# Mutations in a minibinder against a formylmethanofuran dehydrogenase subunit E domain-containing protein

The target was a formylmethanofuran dehydrogenase subunit E domain-containing protein from a Gammaproteobacteria bacterium.

Target sequence: MHVAIGKRLAIADRSKVRHLTYAGLLDFHQGDSWWGLSVGFRALQVAGKVLSREKLWDREHLRITSAHPGPGVRDAIEYVTRCVSRGRFRLACSRDEIRCSRNMRFEWRVSDERETVRVRLRRGFVPDAFFDLLDRVNTPRESPEDRQRFDDFKRELSDRLWHVRLEDPFKVDSLDVDVTGHA

Starting binder: SEIEARIDDLIESINFILIVSAKYGVKEVDLEQGDLKITVTADLPPDSGGDFELAEITIVAKRNGKEYRLVALNKDLTDEKIREFFEEVLS

Predicted complex (target, then binder):
Amino acid sequence: MHVAIGKRLAIADRSKVRHLTYAGLLDFHQGDSWWGLSVGFRALQVAGKVLSREKLWDREHLRITSAHPGPGVRDAIEYVTRCVSRGRFRLACSRDEIRCSRNMRFEWRVSDERETVRVRLRRGFVPDAFFDLLDRVNTPRESPEDRQRFDDFKRELSDRLWHVRLEDPFKVDSLDVDVTGHA
Amino acid sequence: SEIEARIDDLIESINFILIVSAKYGVKEVDLEQGDLKITVTADLPPDSGGDFELAEITIVAKRNGKEYRLVALNKDLTDEKIREFFEEVLS
């Protein structure tokens, strides 16, 4: 598909078309949320391919619901779609799960005026060991070794995601507005 | 080298943009790479019959307050011409 190749993504913003890259996203973020950045960007590449079958997708028509509270995913969404700054982004997780936790979901709904695409990371892509570390790094039990292992794991998950075919780690569904009950 | 890898990435980006422009009929695409701001414009003549090989491609690169420009027909815009252009821009 032409809208997303390698680490590149094309998107329109009204009449202006932008070539975006994962490297540009890293420069935009300037933090250490490498896993969230990678999975967010790749999920948007998947959504963009689906929404651009006939016409290049356009920031002016997009709305996004994310089940993932992480700042890397949020920045990927903002960098690519501007939905956060333009008031078209919603975080669909419980108030008790504002921070990254074992209960966070890797699921995004990307809507334009015609359809909604649900993109979900397949179960098992993120090993249980990642969540075991995540539970520890947010408690008094955290050690410096736990923090380093967590950072290494984020890099490993990111690298793994980039070394598989784009669609392989994701489940993709088309959703009807009537099916979703006008939510 | 670092510069060679950077130019390789720019060549790939230009070729990606030309694919997008051809498929969607887009006349202008912007990209950024580090300190470079680049605009790729495709002007397809009305009597071309839709043949994107006949489009006039303009690449404008801005860096450190300087502007560089390359104009060529798509059919003549080789990887080597793109490389030579960015070698000058990054020199």

All structures and effects on binding described here were computed by prediction, and none was measured in a laboratory.

## Design 1: E28V+D30Q

The template, meaning the best design so far, was the starting binder. In its first strand, Glu28 grazed target Lys16 and Val17, while Asp30 formed backbone hydrogen bonds with target Val17 and His19 and a salt bridge with target Arg18. Within the binder, the E28V+D30Q change greatly decreased its predicted affinity for the target. The variant could not be placed reliably. Removing negative charge near the target's lysine and arginine may have contributed.

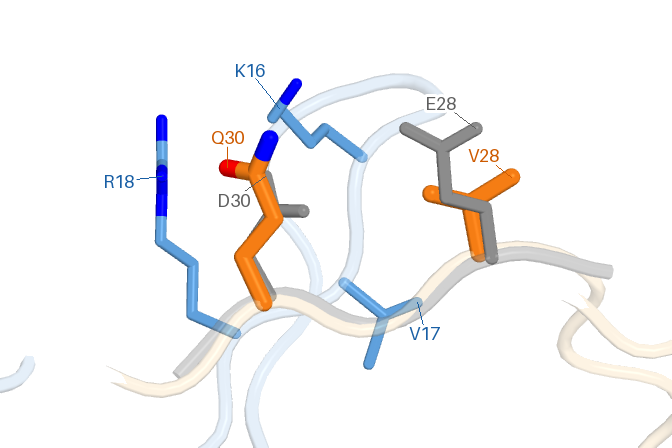
D30Q and E28V, overlaid on the template's pose near target Lys16, Val17 and Arg18, with old side chains gray, new ones orange and target residues blue. Only one of the repeated predictions is pictured each time, with dashes for its possible hydrogen bonds; a bond that most other predictions lack is treated as absent in the text.

## Design 2: S13V+L31Y

Ser13, in the binder's first helix, hydrogen-bonded to target Arg8 and His19, and Leu31, in the first strand, lay against the same histidine. As for S13V+L31Y, the binder ended up binding far worse in the prediction. No dependable complex emerged. Valine lacks serine's hydroxyl and tyrosine is bulkier than leucine, so either could have disturbed the fit around target His19.

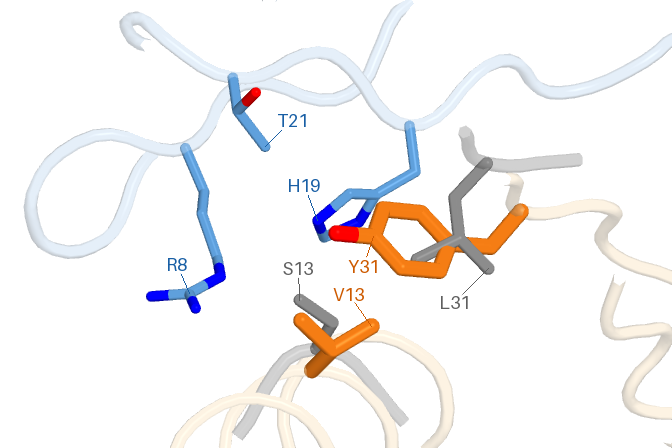
S13V and L31Y beside target Arg8, His19 and Thr21.

## Design 3: V20A+L31H

Binder Val20, in the first helix, rested on target Ala10, and binder Leu31 on target His19. When the V20A+L31H variant was assessed, it was predicted to bind much less strongly than the template. Its position on the target was uncertain. Both mutations reduced hydrophobic surface, a plausible cost, and the template was kept.

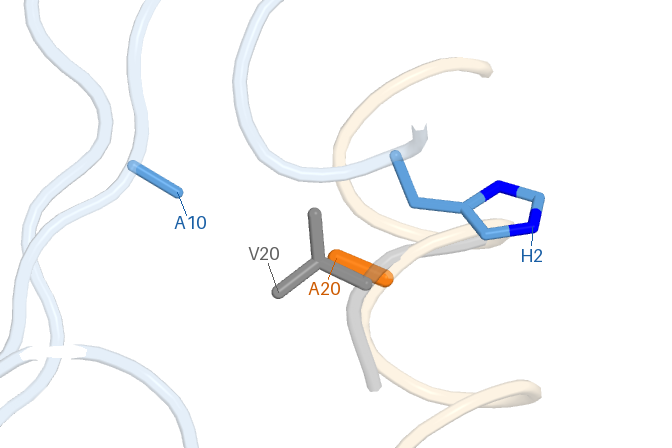
V20A, overlaid on the template's pose near target His2 and Ala10.

## Design 4: I19S+D30T

Binder Ile19, in the first helix, had no persistent contact with the target, whereas binder Asp30 paired with the target strand and bridged to its Arg18. The I19S+D30T change increased the binder's predicted affinity, and this design became the template. Thr30 kept the backbone pairing and hydrogen-bonded to target Arg18, so the salt bridge appeared dispensable. Ser19 made no lasting contact. Threonine suits strands, but the gain could not be assigned to either mutation.

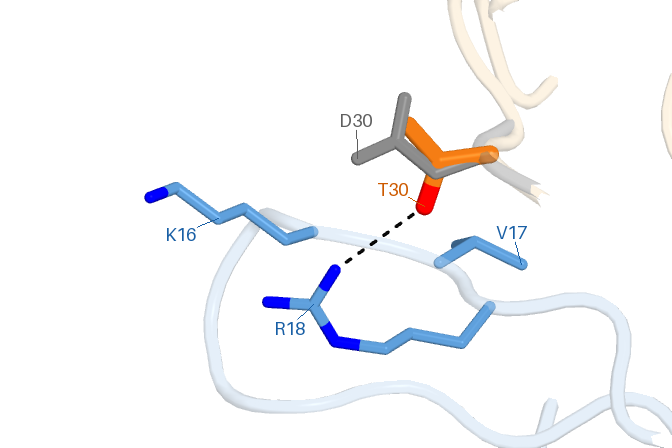
D30T beside target Lys16, Val17 and Arg18.

## Design 5: T30D+L31M

Binder Thr30 hydrogen-bonded to target Arg18, and the adjacent Leu31 contacted target His19. With T30D+L31M, the binder ended up with better predicted binding, and both mutations were carried forward. The restored Asp30 kept the backbone pairing without regaining its salt bridge, and Met31 lay against target His19. Flexible methionine may have fitted the histidine ring better, although it was not tested alone.

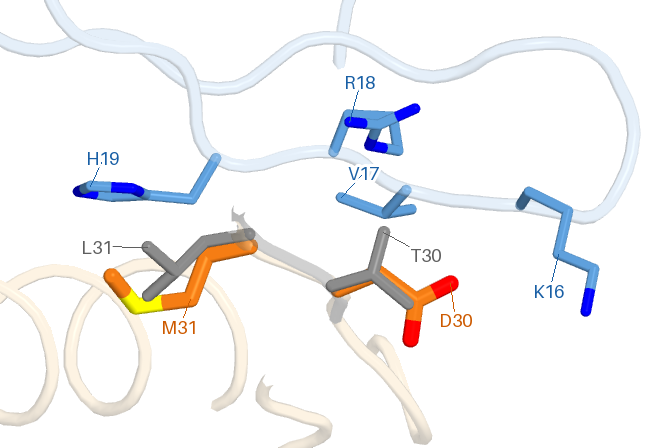
T30D and L31M beside target Lys16, Val17, Arg18 and His19.

## Design 6: Y24F+V71T

Binder Tyr24, in the first helix, contacted target Ser52, Lys55 and Leu56 and hydrogen-bonded to the Ser52 backbone. Binder Val71, in the fourth strand, did not engage the target. The Y24F+V71T variant was predicted to bind more strongly than the template and replaced it. Phe24 gave up the hydrogen bond, kept the other contacts and also reached target Glu54, while Thr71 remained uninvolved. The ring therefore seemed more important than the hydroxyl, though an indirect effect of V71T was possible.

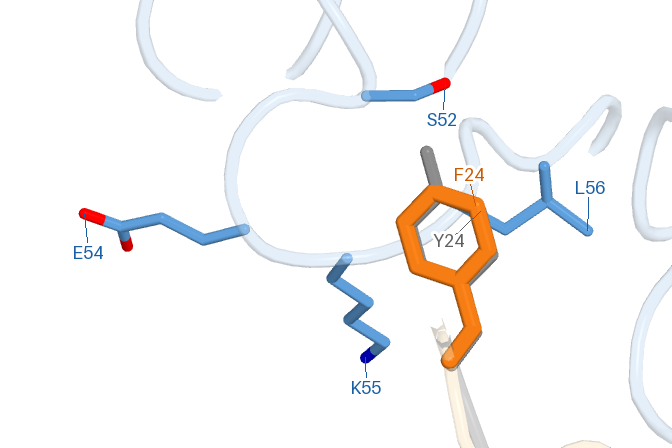
Y24F beside target Ser52, Glu54, Lys55 and Leu56.

## Design 7: E12Q+F16L

In the binder's first helix, Glu12 formed a salt bridge with target Arg8, and Phe16 nestled among target Val3, Ile5, Arg8, Leu9, Ala10 and His19. The E12Q+F16L change sharply decreased predicted affinity. Gln12 touched target Arg8 through a hydrogen bond instead, Leu16 no longer reached target Ala10, and binder Val29 lost contact with target His19. Weaker charge pairing and a less well filled pocket could both have contributed.

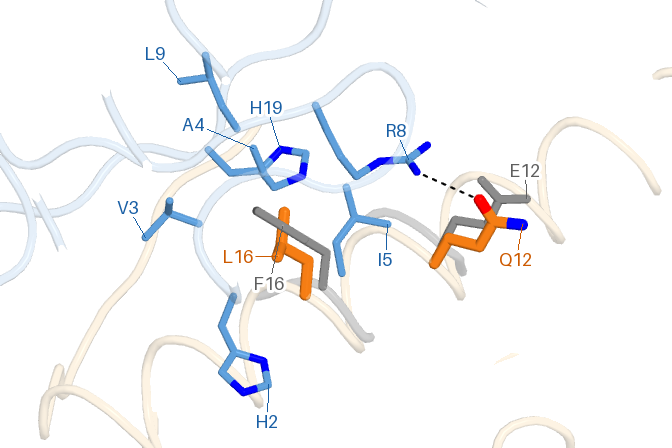
F16L and E12Q among target His2, Val3, Ala4, Ile5, Arg8, Leu9 and His19.

## Design 8: S19A+D30V

Binder Ser19 brushed target Val3, and binder Asp30 paired through its backbone with target Val17 and His19. As for S19A+D30V, modelled binding ended up worse. Ala19 touched target His2, and Val30 kept the pairing while contacting target Lys16 and Arg18. However, binder Ser13 lost its hydrogen bond to target His19, Val29 its contact with that histidine, and Phe24 its contact with target Glu54. These losses apparently outweighed the additions, and the template stood.

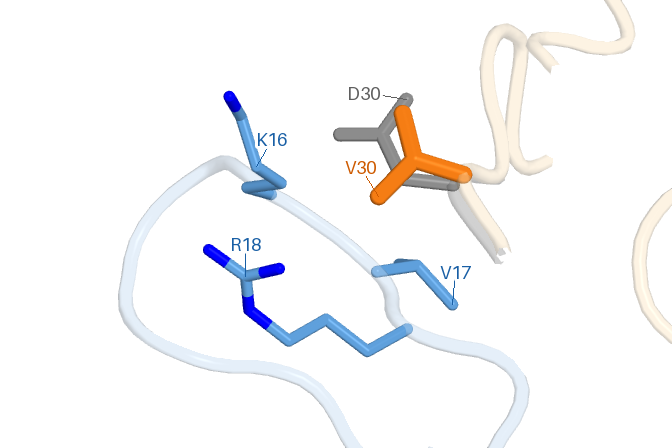
D30V beside target Lys16, Val17 and Arg18.

## Design 9: F16I+F24S

Binder Phe16 occupied the pocket lined by target Val3, Ile5, Leu9 and Ala10, while binder Phe24 covered target Ser52 and Glu54 to Leu56. The F16I+F24S variant was expected to bind far less strongly than the template. It had no reliable binding position, probably because removing both rings stripped much of the helix's contact surface.

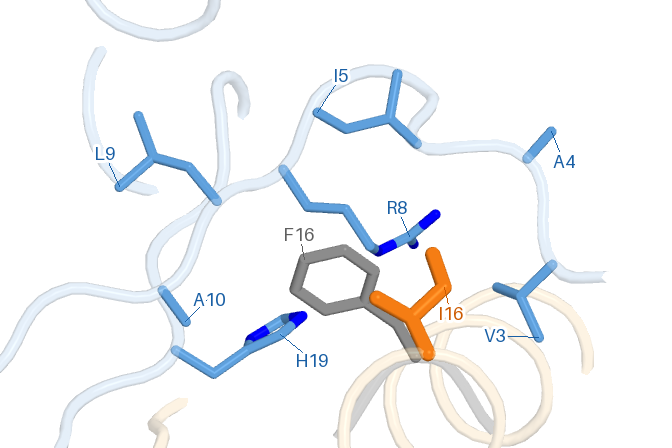
F16I, overlaid on the template's pose among target Val3, Ala4, Ile5, Arg8, Leu9, Ala10 and His19.

## Design 10: S13V+F24L

Binder Ser13 hydrogen-bonded to target Arg8 and His19, and binder Phe24 lay on the patch around target Lys55. The S13V+F24L change greatly decreased computed affinity. The complex could not be modelled with confidence. S13V had now accompanied a large loss with different partners, which implicated the serine without clearing F24L.

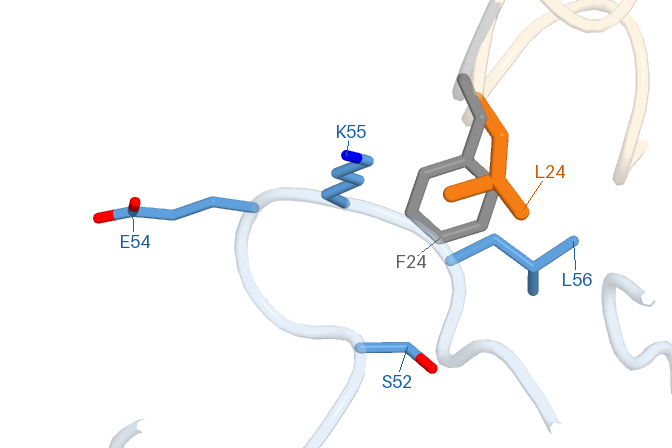
F24L, overlaid on the template's pose near target Ser52, Glu54, Lys55 and Leu56.

## Design 11: F16L+L18Y

Binder Phe16 spanned its pocket from target Val3 to Ala10, whereas binder Leu18, on the same helix, had no regular target contact. With F16L+L18Y, the binder ended up far worse in predicted binding. Leu16 gained target Ala4 but lost Ala10, and Tyr18 made no stable contact. Binder Val20 also left target Ala10, while Phe24 reached target Val3, suggesting that the helix had shifted around the smaller side chain.

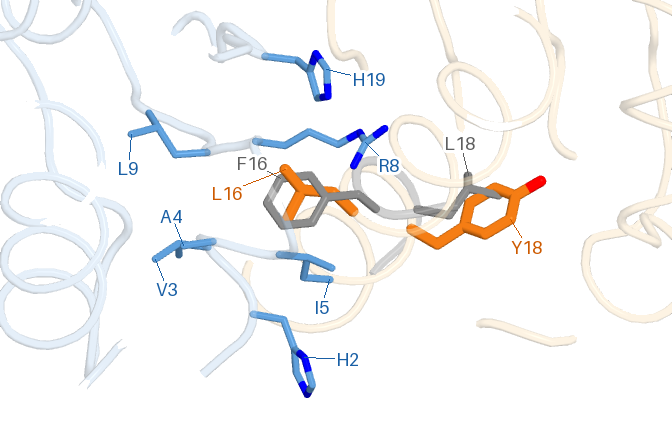
F16L and L18Y with target His2, Val3, Ala4, Ile5, Arg8, Leu9 and His19.

## Design 12: E12R+F24L

Binder Glu12 paired with target Arg8, and binder Phe24 contacted target Ser52, Glu54, Lys55 and Leu56. On assessment, the E12R+F24L variant was predicted to bind much more weakly than the template. No trustworthy arrangement was found. Arg12 would be expected to repel target Arg8, and leucine offers less flat surface than phenylalanine, so either mutation could have been responsible.

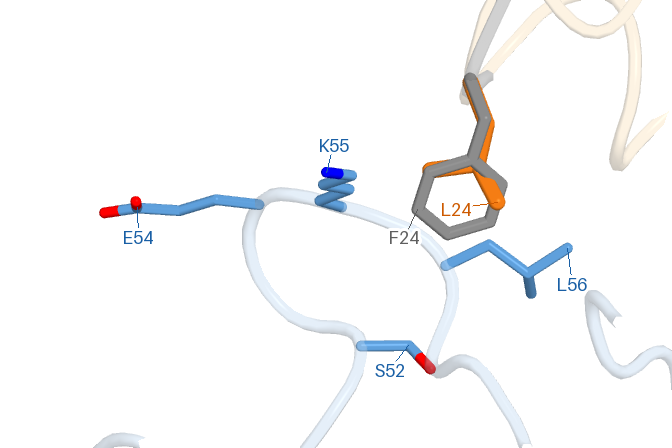
F24L, overlaid on the template's pose beside target Ser52, Glu54, Lys55 and Leu56.

## Design 13: N15D+M31N

Binder Asn15, in the first helix, lightly touched target Val3, and binder Met31 lay against target His19. The N15D+M31N change decreased predicted affinity. Asp15 leaned on target Val3, and Asn31 added a hydrogen bond to target His19, but binder Ser13 lost both its hydrogen bond and its packing there. Asparagine may have competed with the serine for the histidine, although a charge beside target Val3 could also have been unfavorable.

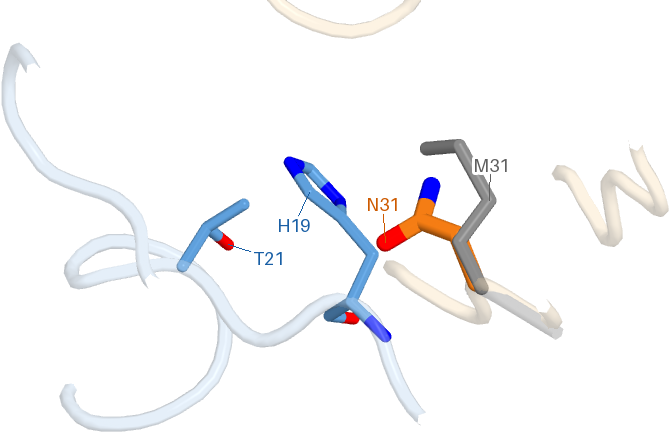
M31N beside target His19 and Thr21.

## Design 14: S19A+D30M

Binder Ser19 sat at the edge of target Val3, and binder Asp30 made only backbone hydrogen bonds to the target strand. As for S19A+D30M, the binder ended up binding worse in the model. Met30 kept those bonds and contacted target Lys16 and Arg18, while binder Ala19 and Lys23 touched target His2. Binder Ser13 no longer packed against target His19, and Phe24 lost target Glu54. As in design 8, either the shared S19A or a hydrophobic residue beside the target's positive charges could explain the decline.

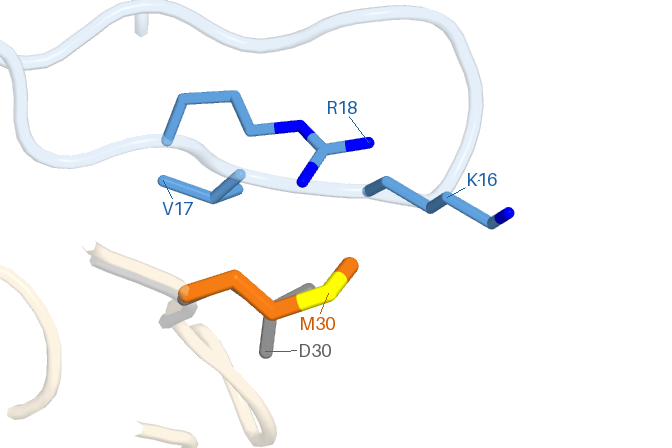
D30M beside target Lys16, Val17 and Arg18.

## Design 15: D9E+L18F

Binder Asp9, in the first helix, formed a salt bridge with target Arg8, and binder Leu18 did not engage the target. The D9E+L18F variant was predicted to bind about as strongly as the template, which was retained. Glu9 preserved the salt bridge and Phe18 remained uninvolved, suggesting that either acidic side chain could serve at position 9.

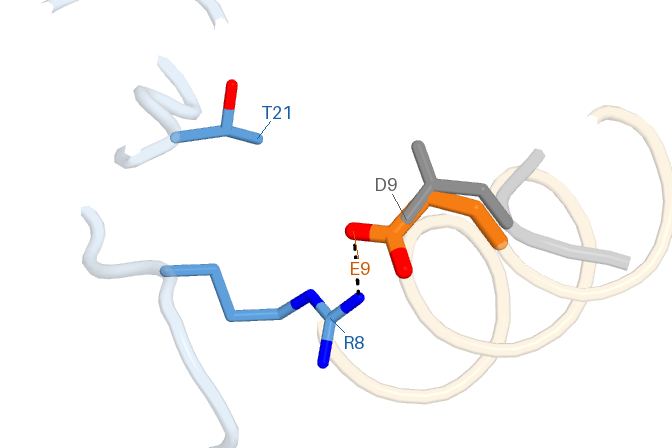
D9E beside target Arg8 and Thr21.

## Design 16: F16L+E28K

Binder Phe16 reached target Ala10 and His19 in its pocket, and binder Glu28 skimmed target Val17. The F16L+E28K change greatly decreased predicted affinity. Leu16 lost both of those contacts, while Lys28 still only skimmed the valine. Binder Val29 left target His19, and Phe24 gained target Val3. Every F16L design had lost Ala10 and fared far worse, suggesting that leucine was too small here, although the charge reversal may have added to this loss.

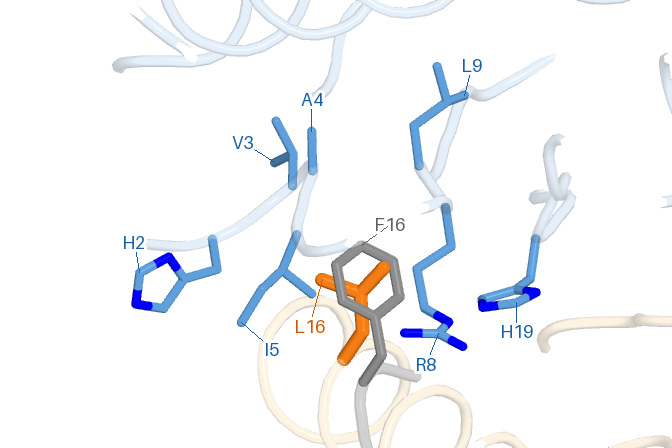
F16L among target His2, Val3, Ala4, Ile5, Arg8, Leu9 and His19.

## Design 17: S13I+V29L

Binder Ser13 hydrogen-bonded to target Arg8 and His19, and binder Val29, in the first strand, lay along target Val17, Arg18 and His19. With S13I+V29L, predicted binding ended up far worse. The variant could not be positioned with any certainty. Like valine, isoleucine at position 13 added branched bulk and removed the hydroxyl, though the larger Leu29 may also have crowded the strand.

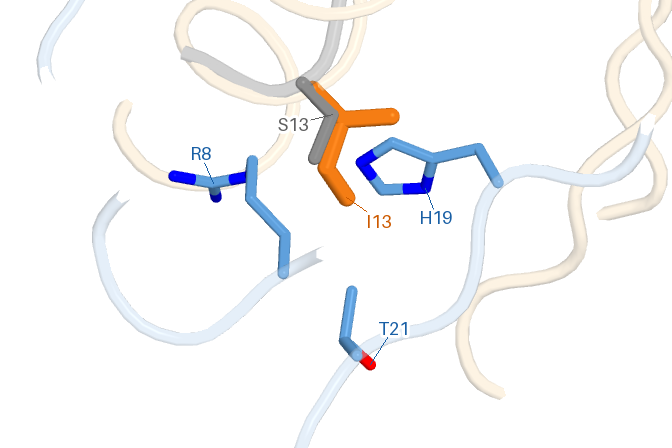
S13I, overlaid on the template's pose near target Arg8, His19 and Thr21.

## Final design and target preferences

Design 6 was the best overall, differing from the start by I19S+Y24F+L31M+V71T. Its predicted binding was far better than that of the starting binder, and its interface was modelled with confidence.

Final binder: SEIEARIDDLIESINFILSVSAKFGVKEVDMEQGDLKITVTADLPPDSGGDFELAEITIVAKRNGKEYRLTALNKDLTDEKIREFFEEVLS

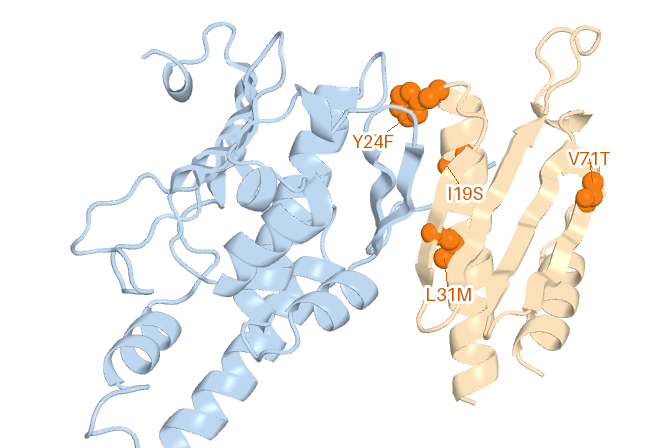
The final complex, with the target pale blue, the binder pale orange and side chains that differ from the start as orange spheres.

The predictions favored a binder whose first helix and first strand met around target His19, although the paired mutations left individual contributions inferred. On the helix, they favored acidic residues at positions 9 and 12 facing target Arg8, and a small hydrogen-bonding serine at 13 for target Arg8 and His19. They also favored phenylalanine at 16, filling the pocket as far as target Ala10, and at 24, against target Ser52 to Leu56. Binder Ile17 and Val20 supplied hydrophobic contact with target His19 and Ala10, respectively.

On the strand, the predictions favored valine at 29, a flexible hydrophobic methionine at 31, and aspartate or threonine at 30, with backbone pairing to target Val17 and His19. They argued against branched hydrophobic residues at 13, nonaromatic residues at 16 or 24, loss of the negative charge at 12, and tyrosine, histidine or asparagine at 31. Hydrophobic residues at 30, tried only alongside S19A, were also disfavored: new peripheral contacts did not improve predicted binding when those around target His19 were lost.